Designing a minibinder against a histone deacetylase superfamily protein

A protein surface that mixes oily side chains with polar groups poses a double problem. A binder has to shield the oily parts from water while replacing the hydrogen bonds that the polar parts lose on burial. Here that surface is a patch of helices, strands and loops on a histone deacetylase superfamily protein from candidate division NC10, and the binder has 63 residues. All structures and binding effects are computed, and would need experiments to confirm them.

Target sequence: MDRAFAFIGAGGHHAGVDFFGGYCCFNDVAIAIAHLRNTYGVRRFAILDTDAHHGDGTRDIVQEDPDVLHVCICGMNYVSPDGTKVDVPAPWGGRDPDEAYLKTAESAFASRVRDFRPDLTVWYFGFDGHRGDYGDMGLSLRCFVGLADFMVGAARDASSGKLLTVLGGGSRTDLATMIIPQVIHRLGAE

Starting binder: SLLPGVAFQHSKKTFEFAYLDKKGKLKSVFFELKNSQLKSFAITEDKILFIQFFDGSKEIRKI

Computed backbone of the complex, before any changes:
């Protein structure tokens, strides 16, 4: 398996008549890591987390795992002692939020993932930063397409083209329908 | 209630669903689905898998 895409299940405690709105009490990245280690022998993971909210669940699970690089673009500014857990402030304001976010992602992740040399590069892809979603940072489709192109390049350089994209945050069905298929197209997994 | 899980798309229509069962054990199952554009899924404690695609179509499978 040279490429894979992962989708978040609607599992957890908040099942209702609309099973797209579920809440999961288990972190899906942790399940993915455990499964890939146990079944496919993948050991080292480099994760760029572009969910608009700090990845508290993911960070809690991987905080003590030196074989996981986790870079989160959030409201925090932090680097762990071994350099593998990194928070970078998300940009705000300005005329071009998409470009500012892309530059932030590239500067935070490109050299780190290359130096870390993972077996698998992972994009925790969330669209909740899109204009009009819960994490609204003024972002548009252009940002998420640009992130897809960046992550393909980063995986080519750092993990021999091995990239996993995990669908994270985002609540609006209309945004999901617009954004996710175009991201998947750029990832080349159709 | 629902079980937490992740779907891996191995090829155009081949998906692997990894999940934690109610005993906390990691399990997985492979399905060939009718559509490549998975939007979401849910797995019940009764091991029913519900799947929706971006075109609005749905599949239901027993695990």
């Amino acid at each position: 398996m040279d490429r894979a895409f992962a989708f978040i299940g609607a599992g957890g405690h908040h099942a209702g008549v609309d099973f797209f709105g579920g809440y999961c009490c288990f972190n899906d990245v942790a399940i993915a890591i455990a499964h890939l280690r146990n079944t496919y022998g993948v050991r080292r993971f480099a994760i760029l987390d572009t969910d608009a909210h700090h990845g508290d669940g993911t960070r809690d699970i991987v905080q003590e795992d030196p074989d996981v690089l986790h870079v989160c673009i959030c409201g925090m500014n932090y680097v762990s002692p071994d350099g593998t857990k990194v928070d970078v402030p998300a940009p705000w304001g300005g005329r071009d939020p998409d470009e500012a976010y892309l530059k932030t992602a590239e500067s935070a992740f490109a050299s780190r993932v290359r130096d870390f040399r993972p077996d698998l590069t992972v994009w925790y892809f969330g669209f909740d930063g899109h204009r009009g979603d819960y994490g609204d940072m003024g972002l548009s489709l252009r940002c998420f397409v640009g992130l897809a192109d960046f992550m393909v390049g980063a995986a080519r350089d750092a993990s021999s083209g091995k990239l996993l994209t995990v669908l994270g945050g985002g609540s609006r069905t209309d945004l999901a329908t617009m954004i996710i298929p175009q991201v998947i197209h750029r990832l080349g997994a159709e | 209630s629902l079980l937490p899980g992740v779907a891996f798309q191995h090829s155009k229509k081949t998906f692997e669903f990894a999940y934690l069962d109610k005993k906390g054990k990691l399990k997985s199952v492979f399905f060939e689905l009718k559509n490549s554009q998975l939007k979401s899924f849910a797995i019940t404690e009764d091991k029913i898998l519900f799947i929706q695609f971006f075109d609005g179509s749905k599949e239901i499978r027993k695990i």

Each variant is made from the incumbent, the best design so far, and its substitutions carry forward only if it takes over. Residues belong to the binder unless marked as the target's.

The predicted outcome of glutamine in place of Pro4 and phenylalanine in place of Lys39 is no real change in binding. Proline rests against target Phe26 and Ile31, whereas glutamine only grazes that area. Phe39 gains contact with target Ala176, but Ala7 and Phe41 each lose an interaction. Gains and losses may cancel, and the starting design stays.

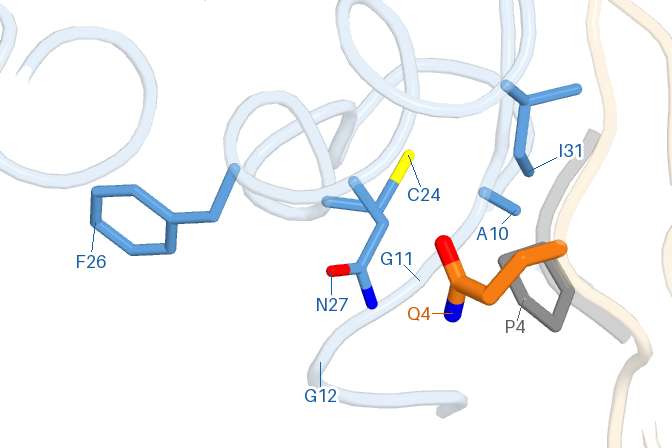
Glutamine (orange) in place of Pro4 (gray), with target residues including Phe26, Asn27 and Ile31 in blue. Each close-up shows one of several predicted models, with close polar atoms joined by dashes; the discussion ignores those that don't recur across predictions.

With tryptophan in place of Glu16, serine in place of Phe41 and alanine in place of Phe54, predicted binding is greatly reduced. Glu16 hydrogen-bonds to target His35 and Tyr40, Phe41 covers target Phe7 through Gly9, and Phe54 meets the target helix around Ile180. The variant cannot be placed reliably, perhaps because it disturbs all these patches together.

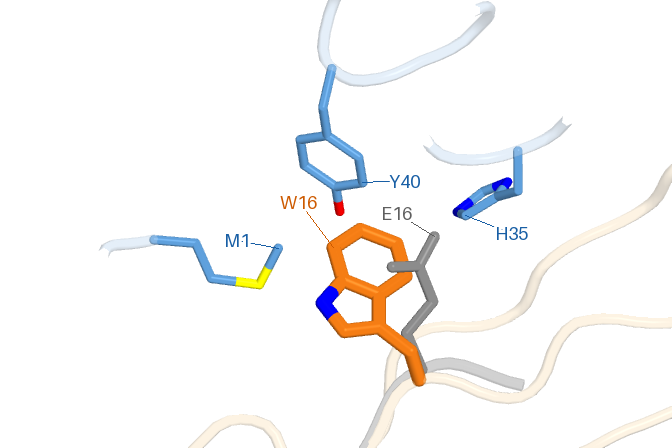
Tryptophan in place of Glu16, overlaid on the earlier pose, with target His35 and Tyr40.

Given arginine in place of Leu3 and valine in place of Leu38, the design is expected to bind less readily. Both are loop positions, but only Leu38 has a steady partner, target Phe7. Shorter valine might fail to reach that ring, though there is no dependable structure to check.

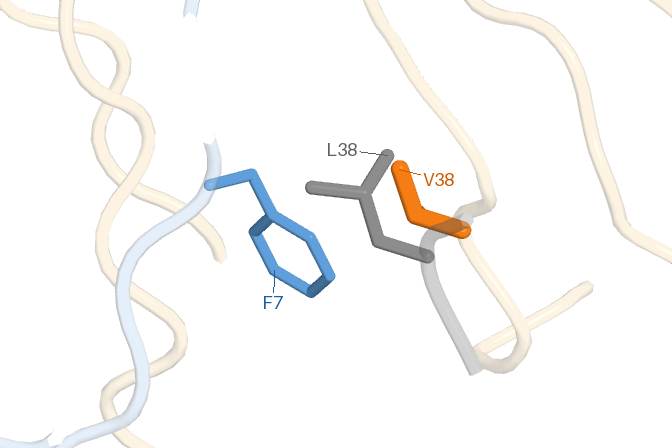
Valine in place of Leu38, with target Phe7.

With glutamate in place of Gly5 and methionine in place of Leu38, modelled binding goes down. Gly5, in the first strand, makes a backbone hydrogen bond to target Gly9, where a charged side chain may be hard to fit. The new arrangement is uncertain, and methionine could share the blame.

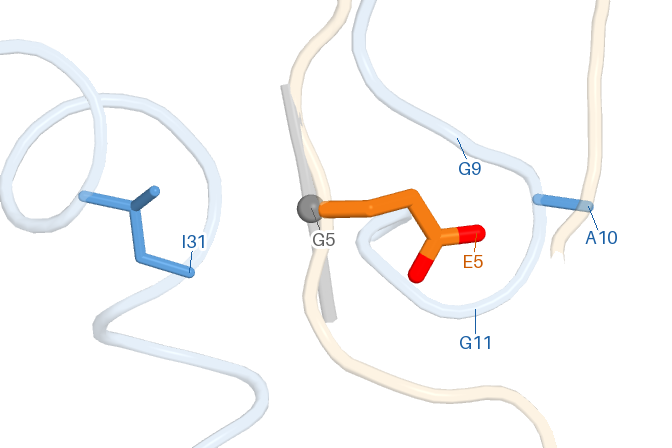
Glutamate in place of Gly5, with target Gly9, Ala10 and Ile31.

The computed outcome of arginine in place of Pro4 and glycine in place of Lys47 is a gain in binding. Arginine gives up target Phe26, keeps target Ile31 and hydrogen-bonds to the backbone of target Asn27. Its long stem and polar tip plausibly suit this mixed surface. Position 47 has no steady contact either way, but the effects are not separated. This becomes the incumbent.

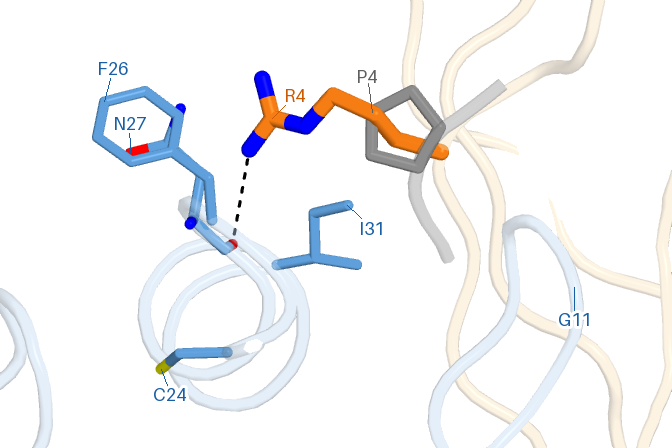
Arginine in place of Pro4, with target Phe26, Asn27 and Ile31.

With alanine in place of Val6, glycine in place of Ser11 and leucine in place of Phe54, predicted binding is enhanced. Position 6 trades target Asp28 and Ile31 for target Ala32. Leu54 keeps target Ile180 and exchanges target Ala176 and Thr177 for Pro181. Gly11 stays off the interface, while neighboring His10 regains target Tyr40. A better nonpolar fit may be responsible, and all three substitutions carry forward.

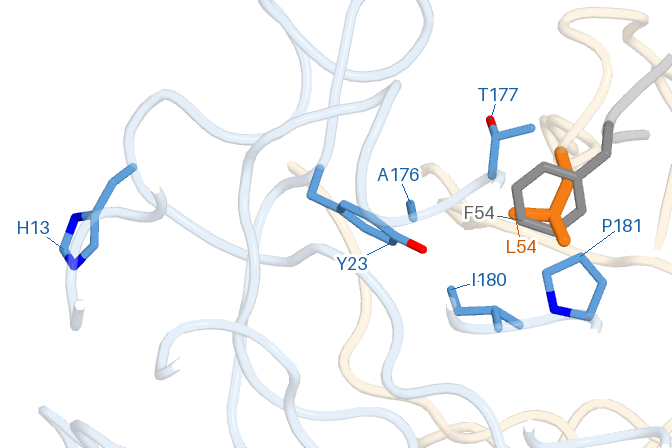
Leucine in place of Phe54, with target Ala176, Thr177, Ile180 and Pro181.

Carrying leucine in place of Gly5, phenylalanine in place of Glu16 and asparagine in place of Ala18, the design is predicted to bind far less readily. No trustworthy complex emerges. Phenylalanine cannot reproduce glutamate's hydrogen bonds, asparagine changes a small nonpolar contact with target His35, and leucine may crowd the backbone bond that Gly5 now makes to target Asp28.

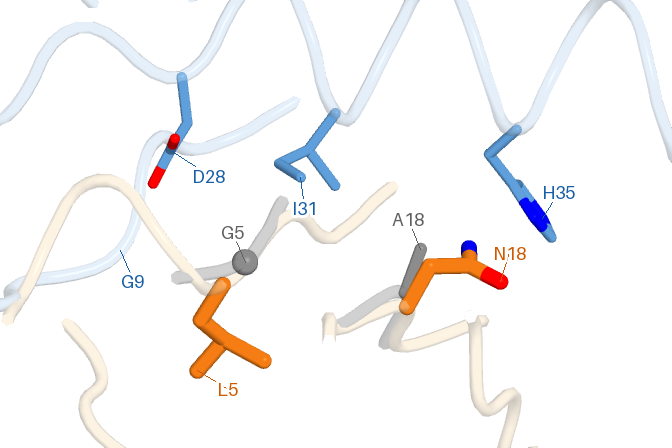
Leucine in place of Gly5 and asparagine in place of Ala18, overlaid on the earlier pose, with target Asp28 and His35.

With arginine in place of both Leu3 and Ala6, and phenylalanine in place of Arg4, computed binding goes down sharply. The incumbent's Arg4 forms a salt bridge with target Asp28, which phenylalanine cannot make. Ala6 sits against target Ala32, probably with little room for arginine. The variant's own placement is unresolved.

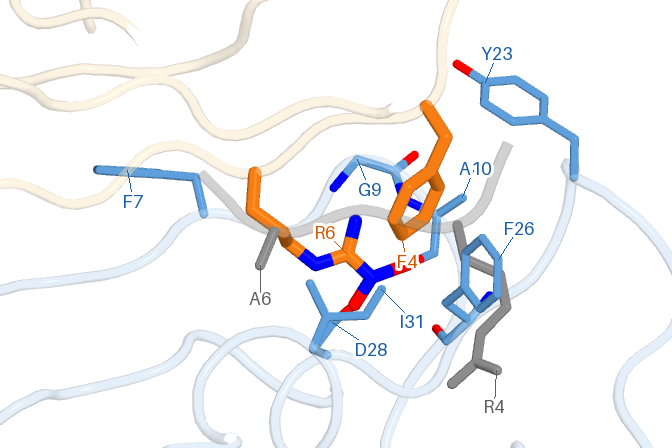
Arginine in place of Ala6 and phenylalanine in place of Arg4, with target Phe26, Asp28 and Ile31.

The predicted outcome of phenylalanine in place of Leu20 and tyrosine in place of Phe41 is a loss of binding. Position 20 still meets target Ile31, and position 41 still covers target Phe7 through Gly9. However, a backbone hydrogen bond to target Ala10 gives way to a bond to the backbone of target Gly9. That may be a poor trade, though such similar contacts explain little.

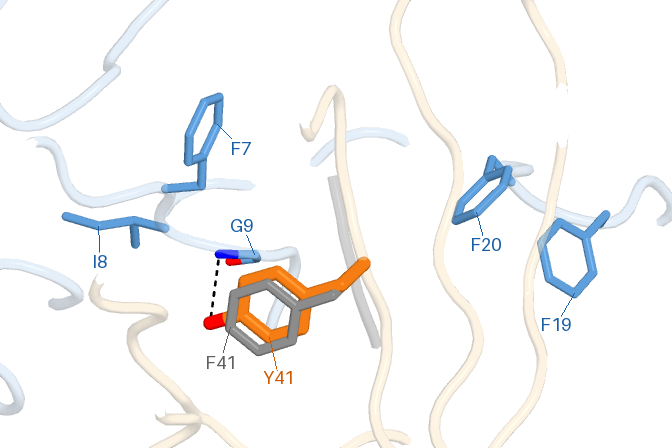
Tyrosine in place of Phe41, with target Phe7, Ile8 and Gly9.

With tyrosine in place of Ala7 and tryptophan in place of Phe8, modelled binding is greatly reduced. Ala7 pairs its backbone with target Phe7, and Phe8 nestles among target Ala6, Ala32, His35, Leu36 and Leu164. The variant has no convincing fit, suggesting that the added bulk pushes the strand away.

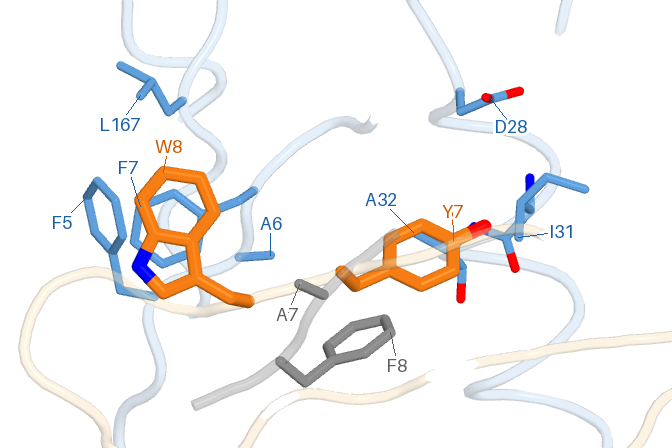
Tyrosine in place of Ala7 and tryptophan in place of Phe8, overlaid on the earlier pose, with target Ala6, Phe7 and Ala32.

Given alanine in place of Gly5 and leucine in place of Gln37, the design is expected to bind more readily. Ala5 bonds backbone to backbone with target Asp28, and Leu37 brushes target Ile184 as well as Pro181. The binder shifts, bringing Leu54 onto target Ala176 while Ala7, Leu38 and Phe41 lose interactions with target Phe7. The gain has no obvious single source, but position 5 evidently tolerates a methyl group. Both substitutions are kept.

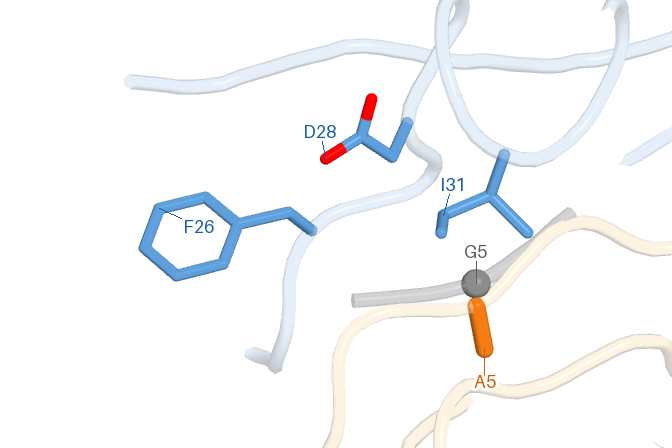
Alanine in place of Gly5, with target Phe26, Asp28 and Ile31.

With tyrosine in place of His10, leucine in place of Phe30 and isoleucine in place of Leu38, predicted binding goes down steeply. As the binder moves, Tyr10 keeps target Tyr40 and adds target Met1, Ile38 reaches target Phe7, and position 30 loses a glancing contact with target Tyr40. These contacts do not explain the loss.

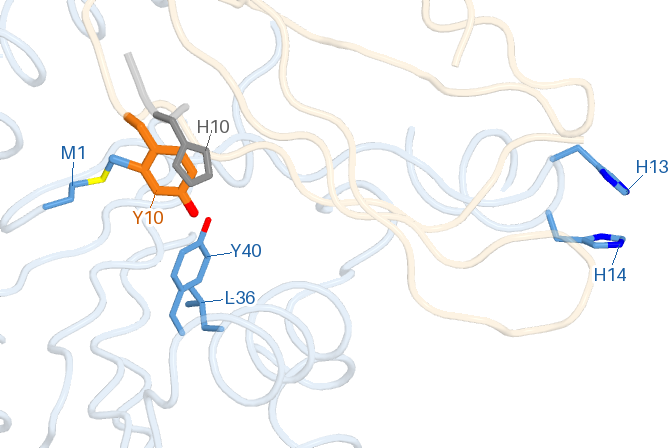
Tyrosine in place of His10, with target Met1 and Tyr40.

The computed outcome of isoleucine in place of Leu26 and lysine in place of Phe31 is a loss of binding. Position 26, in the third strand, keeps target Ala34 but loses target His35, and Leu54 leaves target Ala176 as the binder shifts. Position 31 has no steady target partner, so any harm from lysine may act through the binder's fold.

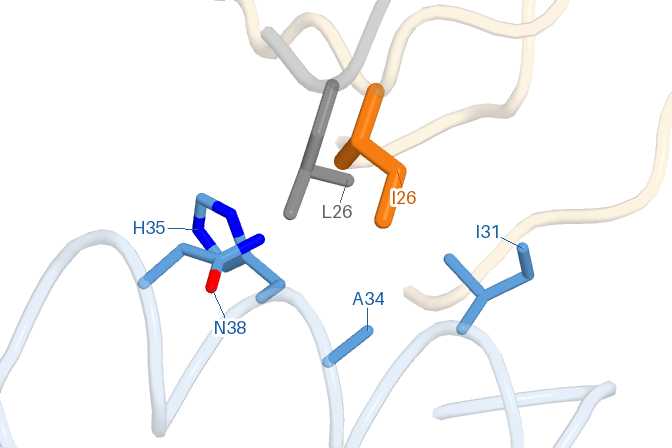
Isoleucine in place of Leu26, with target Ala34 and His35.

With serine in place of Lys23, isoleucine in place of Leu26 and glutamate in place of Gln52, predicted binding is enhanced. This time Ile26 holds both target Ala34 and His35, and a shift returns Leu38 to target Phe7. Neither Ser23 nor Glu52 steadily touches the target. Since Ile26 appears in both a loss and a gain, its companions seem to decide the result. This variant becomes the incumbent.

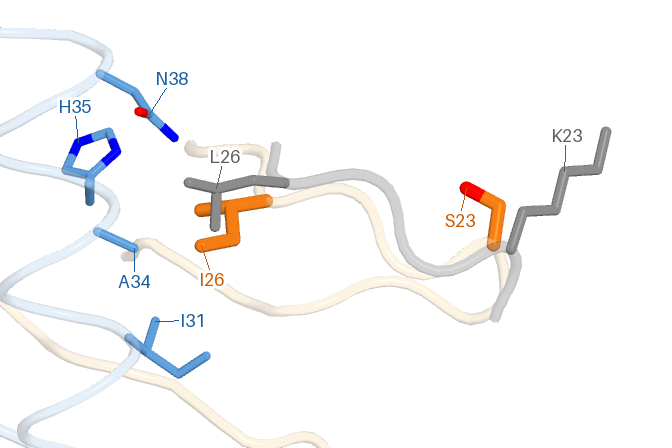
Isoleucine in place of Leu26 and serine in place of Lys23, with target Ala34, His35 and Asn38.

Carrying leucine in place of Arg4 and tyrosine in place of Ser28, the design is predicted to bind far less readily. Arg4 lies against target Ile31, and Ser28 skims target His35. Losing the charge or crowding that histidine could each hurt, but the complex is too uncertain to tell.

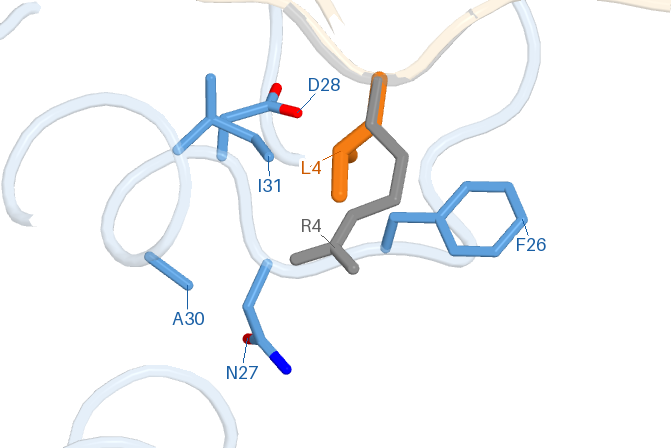
Leucine in place of Arg4, overlaid on the earlier pose, with target Asn27, Asp28 and Ile31.

With aspartate in place of Phe8 and lysine in place of Leu38, modelled binding goes down sharply. Phe8 fits against target Ala32, His35 and Leu36, and Leu38 against target Phe7. No reliable arrangement appears, probably because burying charges on these largely oily surfaces is costly.

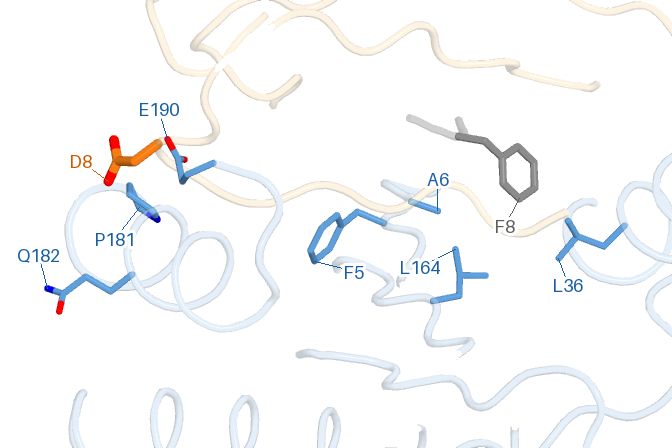
Aspartate in place of Phe8, overlaid on the earlier pose, with target Ala6, Leu36 and Leu164.

The best design overall carries Arg4, Ala5, Ala6, Gly11, Ser23, Ile26, Leu37, Gly47, Glu52 and Leu54. It is predicted to bind far better than the start, with a confidently modelled interface.

Final binder: SLLRAAAFQHGKKTFEFAYLDKSGKIKSVFFELKNSLLKSFAITEDGILFIEFLDGSKEIRKI

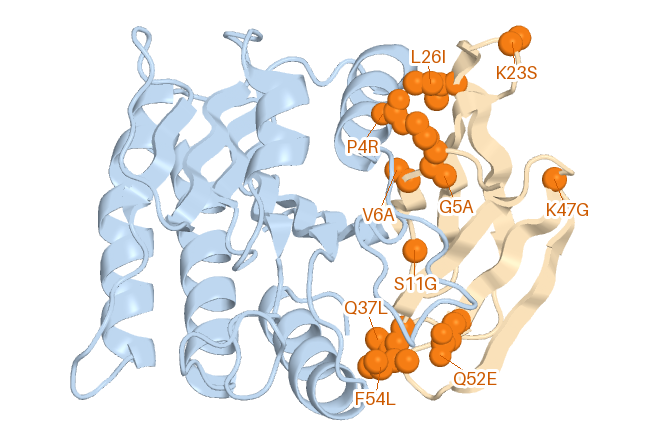
The final complex, with the target pale blue, the binder pale orange and side chains that differ from the start as orange spheres.

The predictions favor a nonpolar face against the target helix running through Ile31 to Leu36: phenylalanine at binder position 8, small residues at 5, 6 and 18, and aliphatic ones at 20 and 26. Leu38 and Phe41 cover target Phe7 through Gly9, Phe50 meets target Phe20, and Leu54 lies along the target helix around Ile180.

They also favor well-placed polar groups, with Glu16 bonding to target His35 and Tyr40, Lys39 to target Thr173, and the Gln9 backbone to target Phe5. Arginine features in the best variants at position 4. Because every variant combines substitutions, the warnings are inferences: avoid bulky replacements at positions 5 through 8, charges at 8 and 38, and hydrophobic replacements for Arg4 or Glu16.